Student: Which surface does this 68-residue minibinder cover on its target, a DUF1642 domain-containing protein from Companilactobacillus?

The target sequence is MDDVRILKGWTKEERKELEEAKDTENLGDFLHAITEYRYKVTHYQYVWDKYDAAKTQDQFSIIQDIVDFYTDKAKFPEPKKYYVHFIKGDEYSYLNINSEGGAELGTKFGFGHWKTKFTRDEVVAIDPRLVVFMEEVKDDE

The starting binder is MSRRMLEQVVRVFSSPFKGAVRAGDAETLEKLDAAVASIVEELAANTGDPVYISAKRLLDSIRRVRAQ

Predicted structure:
Amino acid sequence: MDDVRILKGWTKEERKELEEAKDTENLGDFLHAITEYRYKVTHYQYVWDKYDAAKTQDQFSIIQDIVDFYTDKAKFPEPKKYYVHFIKGDEYSYLNINSEGGAELGTKFGFGHWKTKFTRDEVVAIDPRLVVFMEEVKDDE
Amino acid sequence: MSRRMLEQVVRVFSSPFKGAVRAGDAETLEKLDAAVASIVEELAANTGDPVYISAKRLLDSIRRVRAQ
């Protein structure tokens, strides 16, 4: 099949639970866990709440999303990536992080094991003060 | 966040500071001031820490340039 459907309307917490469930639960057990009203406080609390709060028509859509995710017919959108770029117009002012956690400035291309593209969460994990230097990576990069 | 990573972040900021001074880039200088000031404040309980000393010297340099 040429295209995998991109799931929309799932929060970060809901995505984490569905991703964990696919790794650890068969589909039938997961569906039972999130549709059974007696499991109000469960390991999959965010998806359970999502299903419970939805109107009946939207519940069908949630189930279809779960089935398609389990069967690899759907995936979550890729998180946006950013460069950390300190000086506009300076092509050698991008943050590069190597696999050992070492930091240097360089180009945005990242040779070898140098990483230059980060999710927002990854930038914050390095240091939240770097957020003001984020520059969006274009879709074709 | 490890102290080792914080030390590297402070070191990395020195190069953008010099570049911003050369370019007259006031916007970058303002961003660096805020970021380095935050680091100095975080480490202020330990003024003997080499990371604090480096950050404070950088902050003082930024603020001297911005005052011109």

Tutor: It covers a patch of strands, loops and helices. The binder's first helix lies across target Phe86, Ile87 and the strand residues Gly101 to Leu105, and also reaches Ile126, Leu130 and Phe133. Its second helix meets target Lys88, Arg129, Val132 and Phe133. Nothing here rests on measurement, as every structure and outcome is a prediction.

Student: Let's call the best design so far the reference, beginning with the starting binder. In what direction, if any, would R11Y move binding?

Tutor: In neither; predicted binding stays about where it is. Binder Arg11, on the first helix, forms a salt bridge with target Glu104 and a hydrogen bond to the Ala103 backbone. Tyrosine only grazes both, while binder Val12 gains contact with target Leu95. The arginine's polar links appear dispensable.

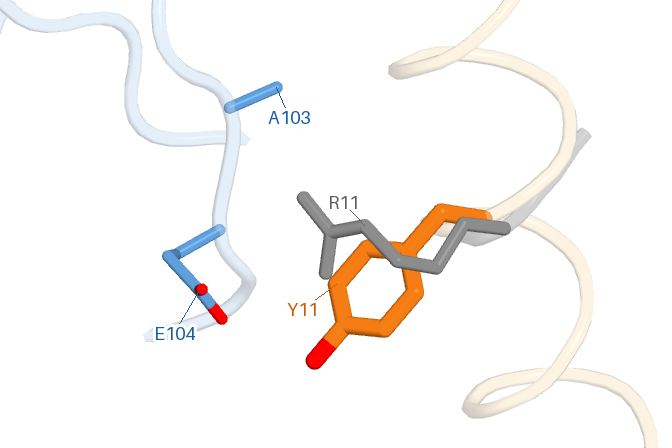
R11Y beside target Ala103 and Glu104, with the old side chain gray, the new one orange and target residues blue. Each close-up shows one of several predicted models, with close polar atoms joined by dashes; only those that persist from model to model count as bonds in the text.

Student: Compared with the reference, does the K31R candidate have improved binding?

Tutor: No, predicted binding declines. Binder Lys31, on the second helix, rests against target Val132 and Phe133. Arginine keeps the charge, but its broad end may suit that hydrophobic surface less well. This is only an inference, since the candidate cannot be placed reliably on the target.

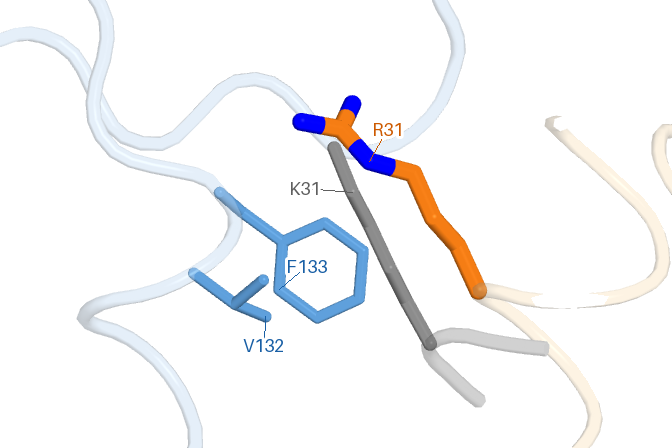
K31R with target Val132 and Phe133.

Student: Does S38D disrupt association with the target?

Tutor: No, modelled association is essentially unaffected. Binder Ser38 touches target Arg129 and hydrogen-bonds to it. Aspartate stays in contact and makes a salt bridge instead, while binder Ala35 loses its packing on that arginine. The trade looks even, and the reference keeps serine.

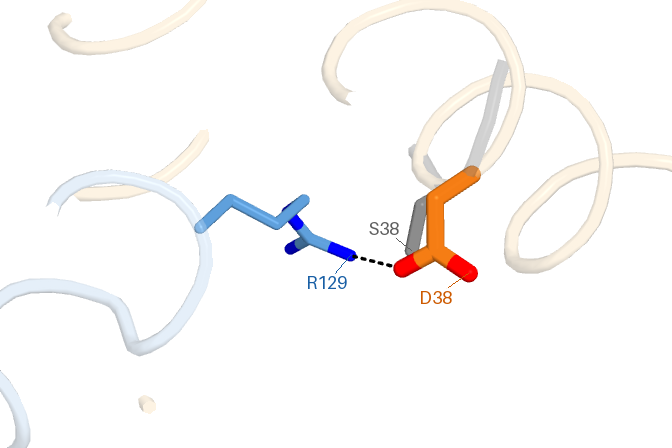
S38D next to target Arg129.

Student: Is A35E better, worse or the same as the reference for binding?

Tutor: Worse, by prediction. Binder Ala35, on the second helix, sets its methyl group against target Arg129. Glutamate might seem a natural partner for arginine, yet no dependable bound arrangement emerges. There may be too little room for the longer side chain.

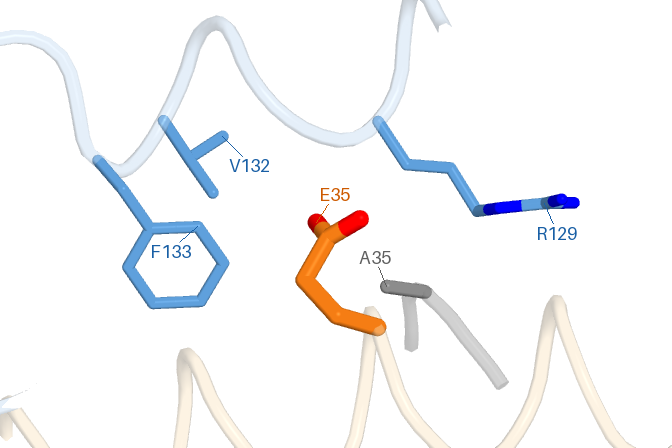
A35E among target Arg129, Val132 and Phe133.

Student: Would A35Y be preferred over the reference for engaging the target?

Tutor: No, the reference is expected to bind far better. A bulky ring replaces the methyl group beside target Arg129, and the binder's position becomes uncertain. Together with the glutamate result, this suggests a size limit.

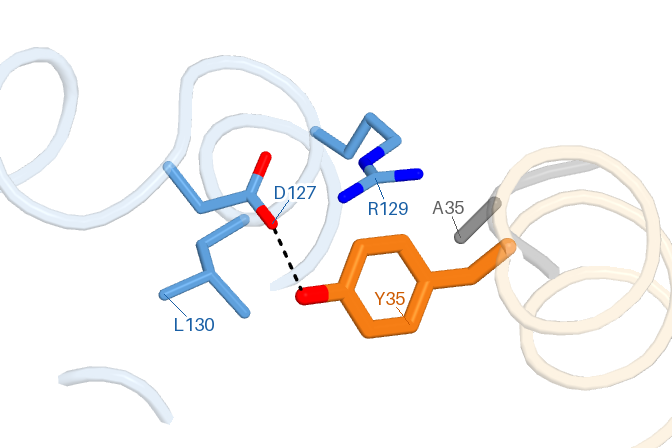
A35Y with target Asp127, Arg129 and Leu130.

Student: How would you characterise the impact of V12L on the bound state?

Tutor: Its computed stability is about the same. Binder Val12, on the first helix, nestles against target Phe86, Ala103 and Leu105. Leucine keeps the latter two and exchanges Phe86 for Glu104. Either aliphatic side chain seems to serve, and valine stays.

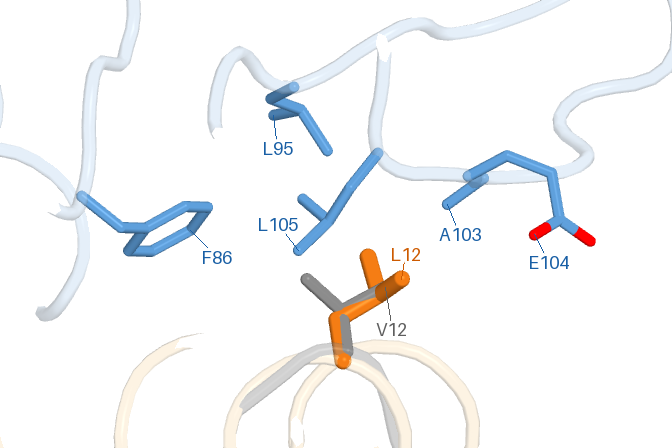
V12L amid target Phe86, Leu95, Ala103, Glu104 and Leu105.

Student: Which way, if any, would M1Q move binding?

Tutor: Upward, in the prediction, so this candidate becomes the reference. Binder Met1, in the loop at the start of the chain, leans on target Ile126 and Asp127. Glutamine has no lasting target contact, and binder Ala35 loosens its contact with target Arg129. These losses do not explain the gain.

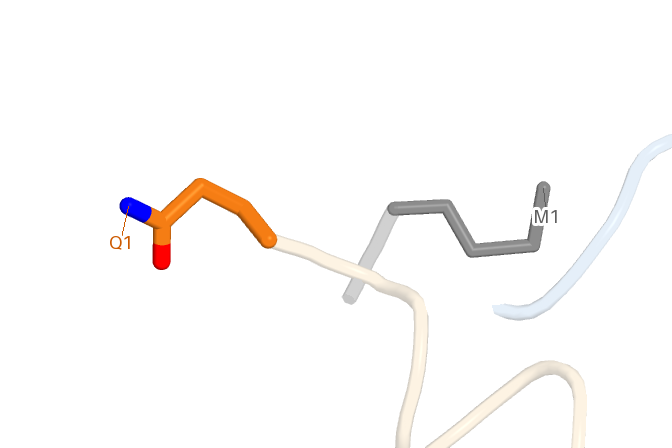
M1Q, with the old binder laid onto the new pose and no target residue close enough to draw.

Student: Against this new reference, does E42K improve binding?

Tutor: No, predicted binding falls sharply. Binder Glu42, on the second helix, forms a salt bridge with target Arg129. The lysine candidate has no trustworthy placement, plausibly because the replacement removes that attraction and puts two positive charges together.

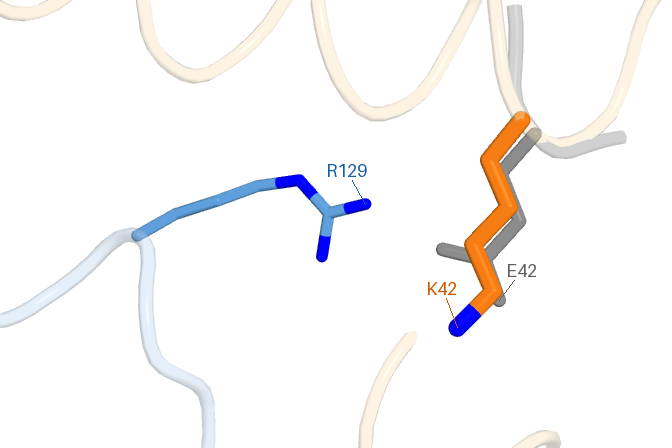
E42K beside target Arg129.

Student: Does M5I disrupt the binder's association?

Tutor: No, it is predicted to be much the same. Binder Met5, early in the first helix, lies against target Ile126, and isoleucine does likewise. One hydrophobic contact stands in for another, and the reference is unchanged.

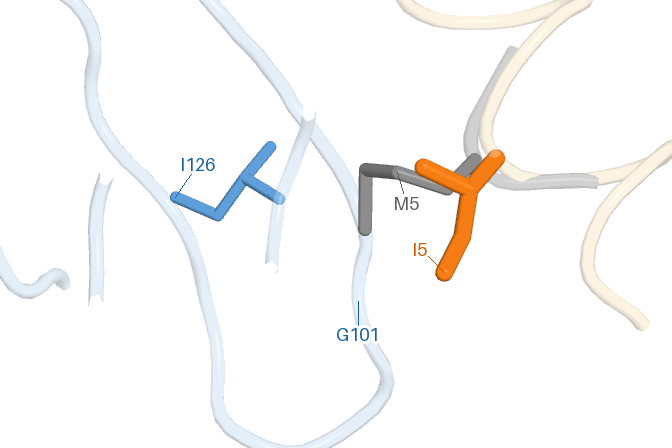
M5I with target Gly101 and Ile126.

Student: With M1Q in place, is A35Y better, worse or the same?

Tutor: Far worse in predicted binding, as before. Binder Ala35 now only brushes target Arg129, yet tyrosine again leaves the complex without a reliable structure. A residue with little contact can still matter, perhaps simply by being small.

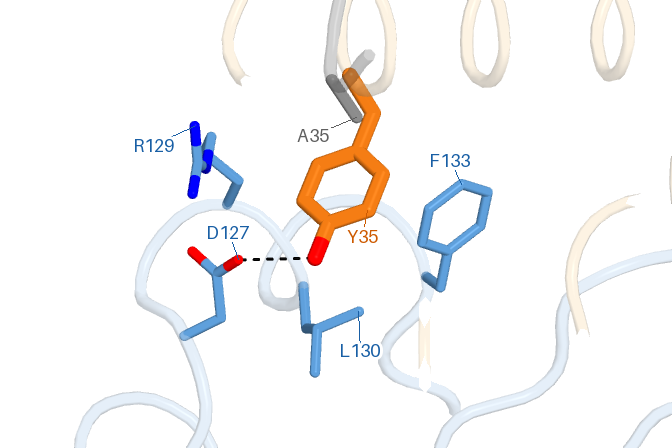
A35Y among target Asp127, Arg129, Leu130 and Phe133.

Student: Would the R11H candidate be preferred over the reference?

Tutor: No; neither is expected to bind better. Histidine gives up binder Arg11's salt bridge to target Glu104 and its hydrogen bond to the Ala103 backbone, leaving a faint touch on Ala103. As with tyrosine, losing those links has no evident cost. Arginine remains.

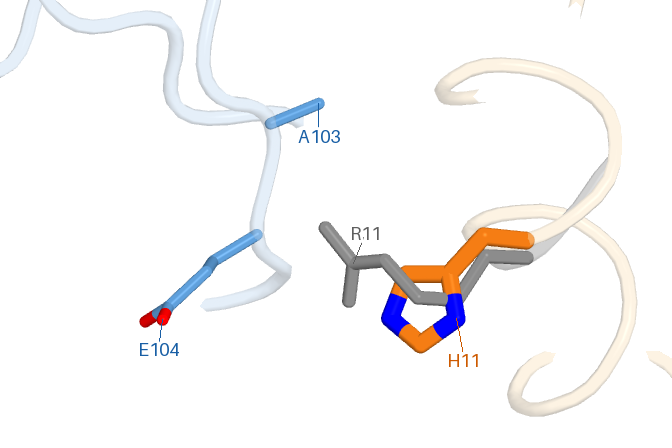
R11H near target Ala103 and Glu104.

Student: What impact does A35W have on the bound state?

Tutor: The modelled bound state is strongly destabilised. Binder Ala35 scarcely reaches target Arg129, and with tryptophan no credible docking is found. Every larger residue tried here does worse, the aromatic ones most of all, which points to crowding.

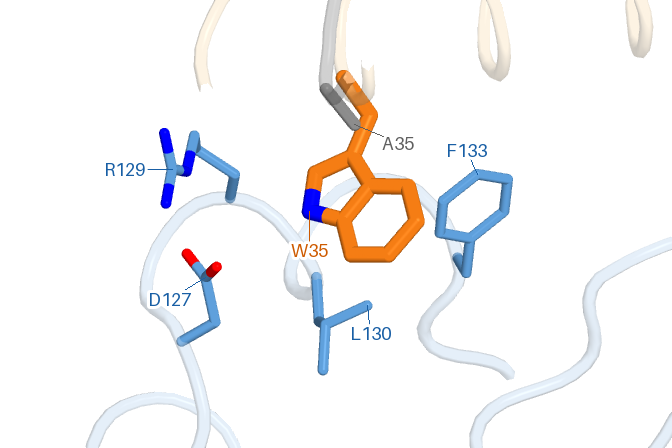
A35W with target Asp127, Arg129, Leu130 and Phe133.

Student: In what direction would R57K move binding, if at all?

Tutor: Predicted binding stays put, and so does the reference. Binder Arg57 is on the third helix, and neither it nor lysine keeps any contact with the target. That fits a replacement that conserves charge outside the interface.

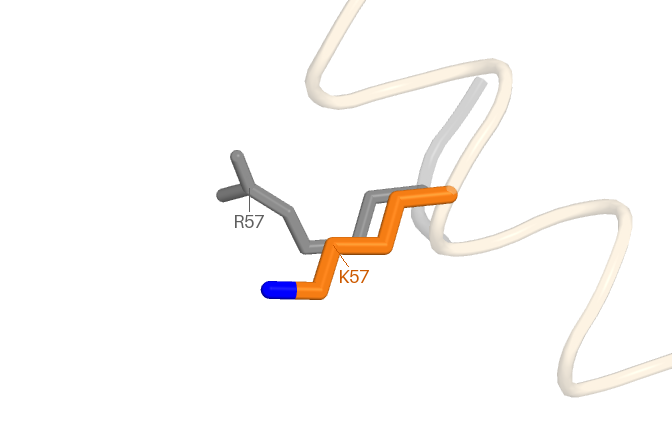
R57K, with no target residue near enough to be shown.

Student: Does the M5R version improve on the reference?

Tutor: Yes, predicted binding improves, and M5R is carried forward with M1Q. Where binder Met5 rests on target Ile126, arginine donates a hydrogen bond to the backbone of target Ala125. Binder Val9, Phe13 and Ser15 gain contacts with target Asp127, Arg129 and Leu105, respectively. Meanwhile, binder Arg11 loses its salt bridge to target Glu104, and binder Val12 leaves target Ala103 and Leu105. The benefit may come from the hydrogen bond, which the methionine and isoleucine side chains cannot donate, or from this wider resettling.

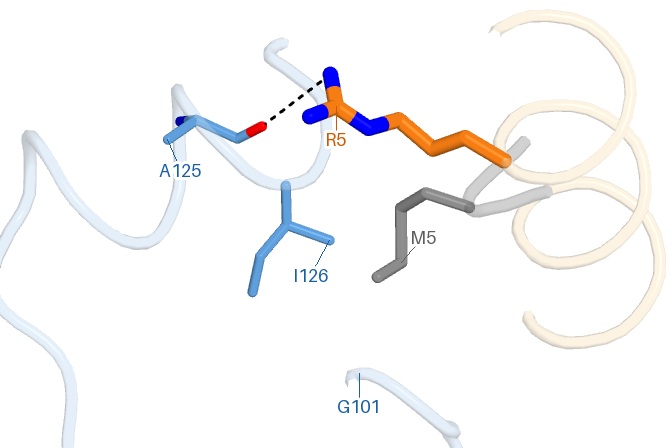
M5R beside target Gly101, Ala125 and Ile126.

Student: Does V9F disrupt association with the target?

Tutor: Yes, severely, according to the prediction. Binder Val9, on the first helix, touches target Asp127, while phenylalanine also reaches Ile126 and Leu130. However, binder Phe13 loses target Arg129 and Phe133, and binder Val12 swaps target Leu95 for Ala103. The ring may win its own contacts by displacing its neighbours.

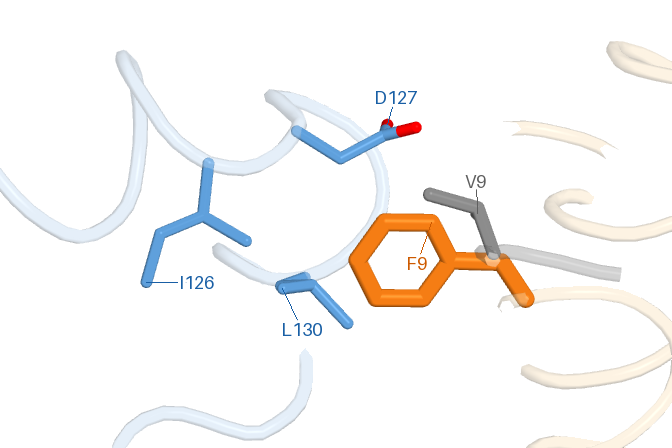
V9F with target Ile126, Asp127 and Leu130.

Student: Is P16A better, worse or the same as the reference?

Tutor: Better in computed binding, so it joins the reference. Binder Pro16, in the first helix, contacts target Phe86, Ile87 and Leu105, whereas alanine keeps only Phe86. Binder Val12 regains target Ala103, and binder Asp25 meets target Ile87. Binder Gln8 loses a hydrogen bond to the target's Gly101 backbone and its packing on Ala103, and binder Phe13 parts from target Arg129. These mixed changes offer no clear explanation. Proline lacks the backbone hydrogen used in helical bonding, so alanine may let the helix sit more comfortably.

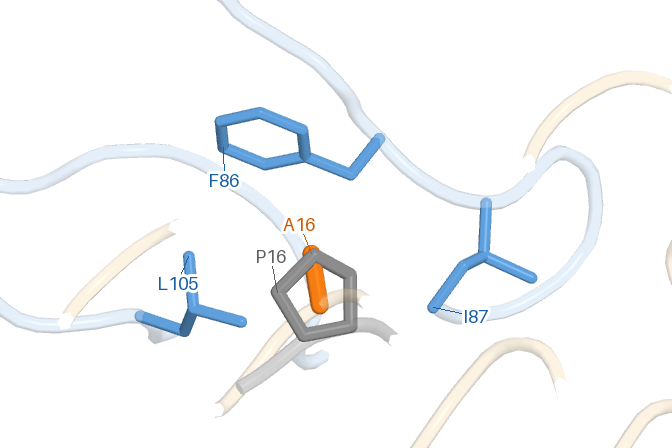
P16A near target Phe86, Ile87 and Leu105.

Student: Would T28V be preferred for engaging the target?

Tutor: No; predicted binding is on a par, and threonine stays. Binder Thr28, on the second helix, hydrogen-bonds to the backbone of target Phe86. Valine, similar in shape but without the hydroxyl, packs against Phe86 and Ile87 instead. Binder Asp25 loses target Ile87, while binder Phe13 recovers target Arg129. Hydrophobic contact seems to compensate for the lost bond.

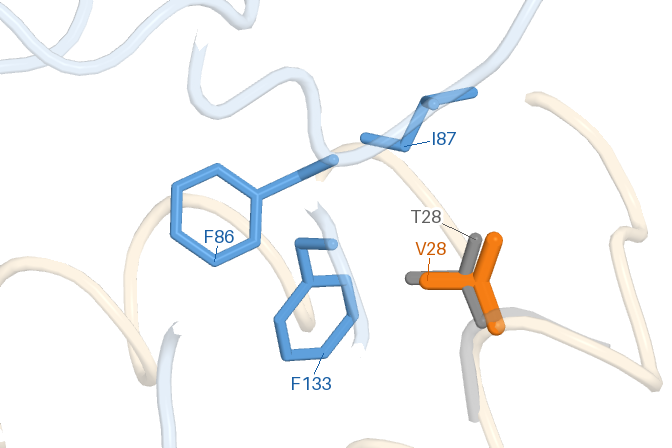
T28V with target Phe86, Ile87 and Phe133.

Student: Which candidate is best overall?

Tutor: The one carrying M1Q, M5R and P16A. It is predicted to bind far better than the starting binder, and its interface is modelled with confidence.

Its sequence is QSRRRLEQVVRVFSSAFKGAVRAGDAETLEKLDAAVASIVEELAANTGDPVYISAKRLLDSIRRVRAQ

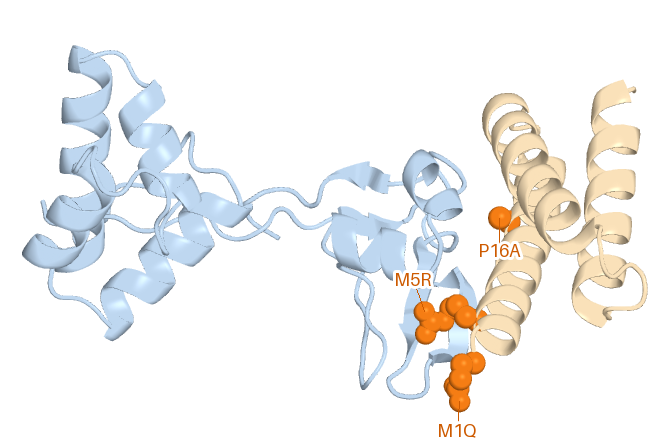
The whole final complex, with the target pale blue, the binder pale orange and side chains that differ from the start as orange spheres.

Student: So what does this target want from a binder?

Tutor: The predictions favor a hydrophobic centre with polar links around it. On the first helix, binder Val12, Phe13 and Ala16 gather around target Phe86, with Val12 also reaching Leu95 and Ala103, and Phe13 reaching Leu130. On the second, binder Lys31 and Leu32 cover target Phe133, while Ser38, Ile39 and Glu42 surround target Arg129. Binder Gln8 and Arg11 hydrogen-bond to the target backbone at Ala103, and Thr28 does so at Phe86. Some of these, including Phe13, Leu32 and Ile39, are never replaced, so their importance is inferred from contacts alone.

Among the binder positions varied, the predictions favor glutamine over methionine at 1, alanine over proline at 16, a small side chain at 35 and a negative charge at 42. They also favor arginine at 5, although in the final model it rests on target Ile126, so its hydrogen bond to Ala125 may not be essential. Positions 11, 12, 28, 38 and 57 tolerate the alternatives tried. The replacements to avoid are arginine at 31, glutamate at 35 and, above all, phenylalanine at 9, a large aromatic ring at 35 or lysine at 42.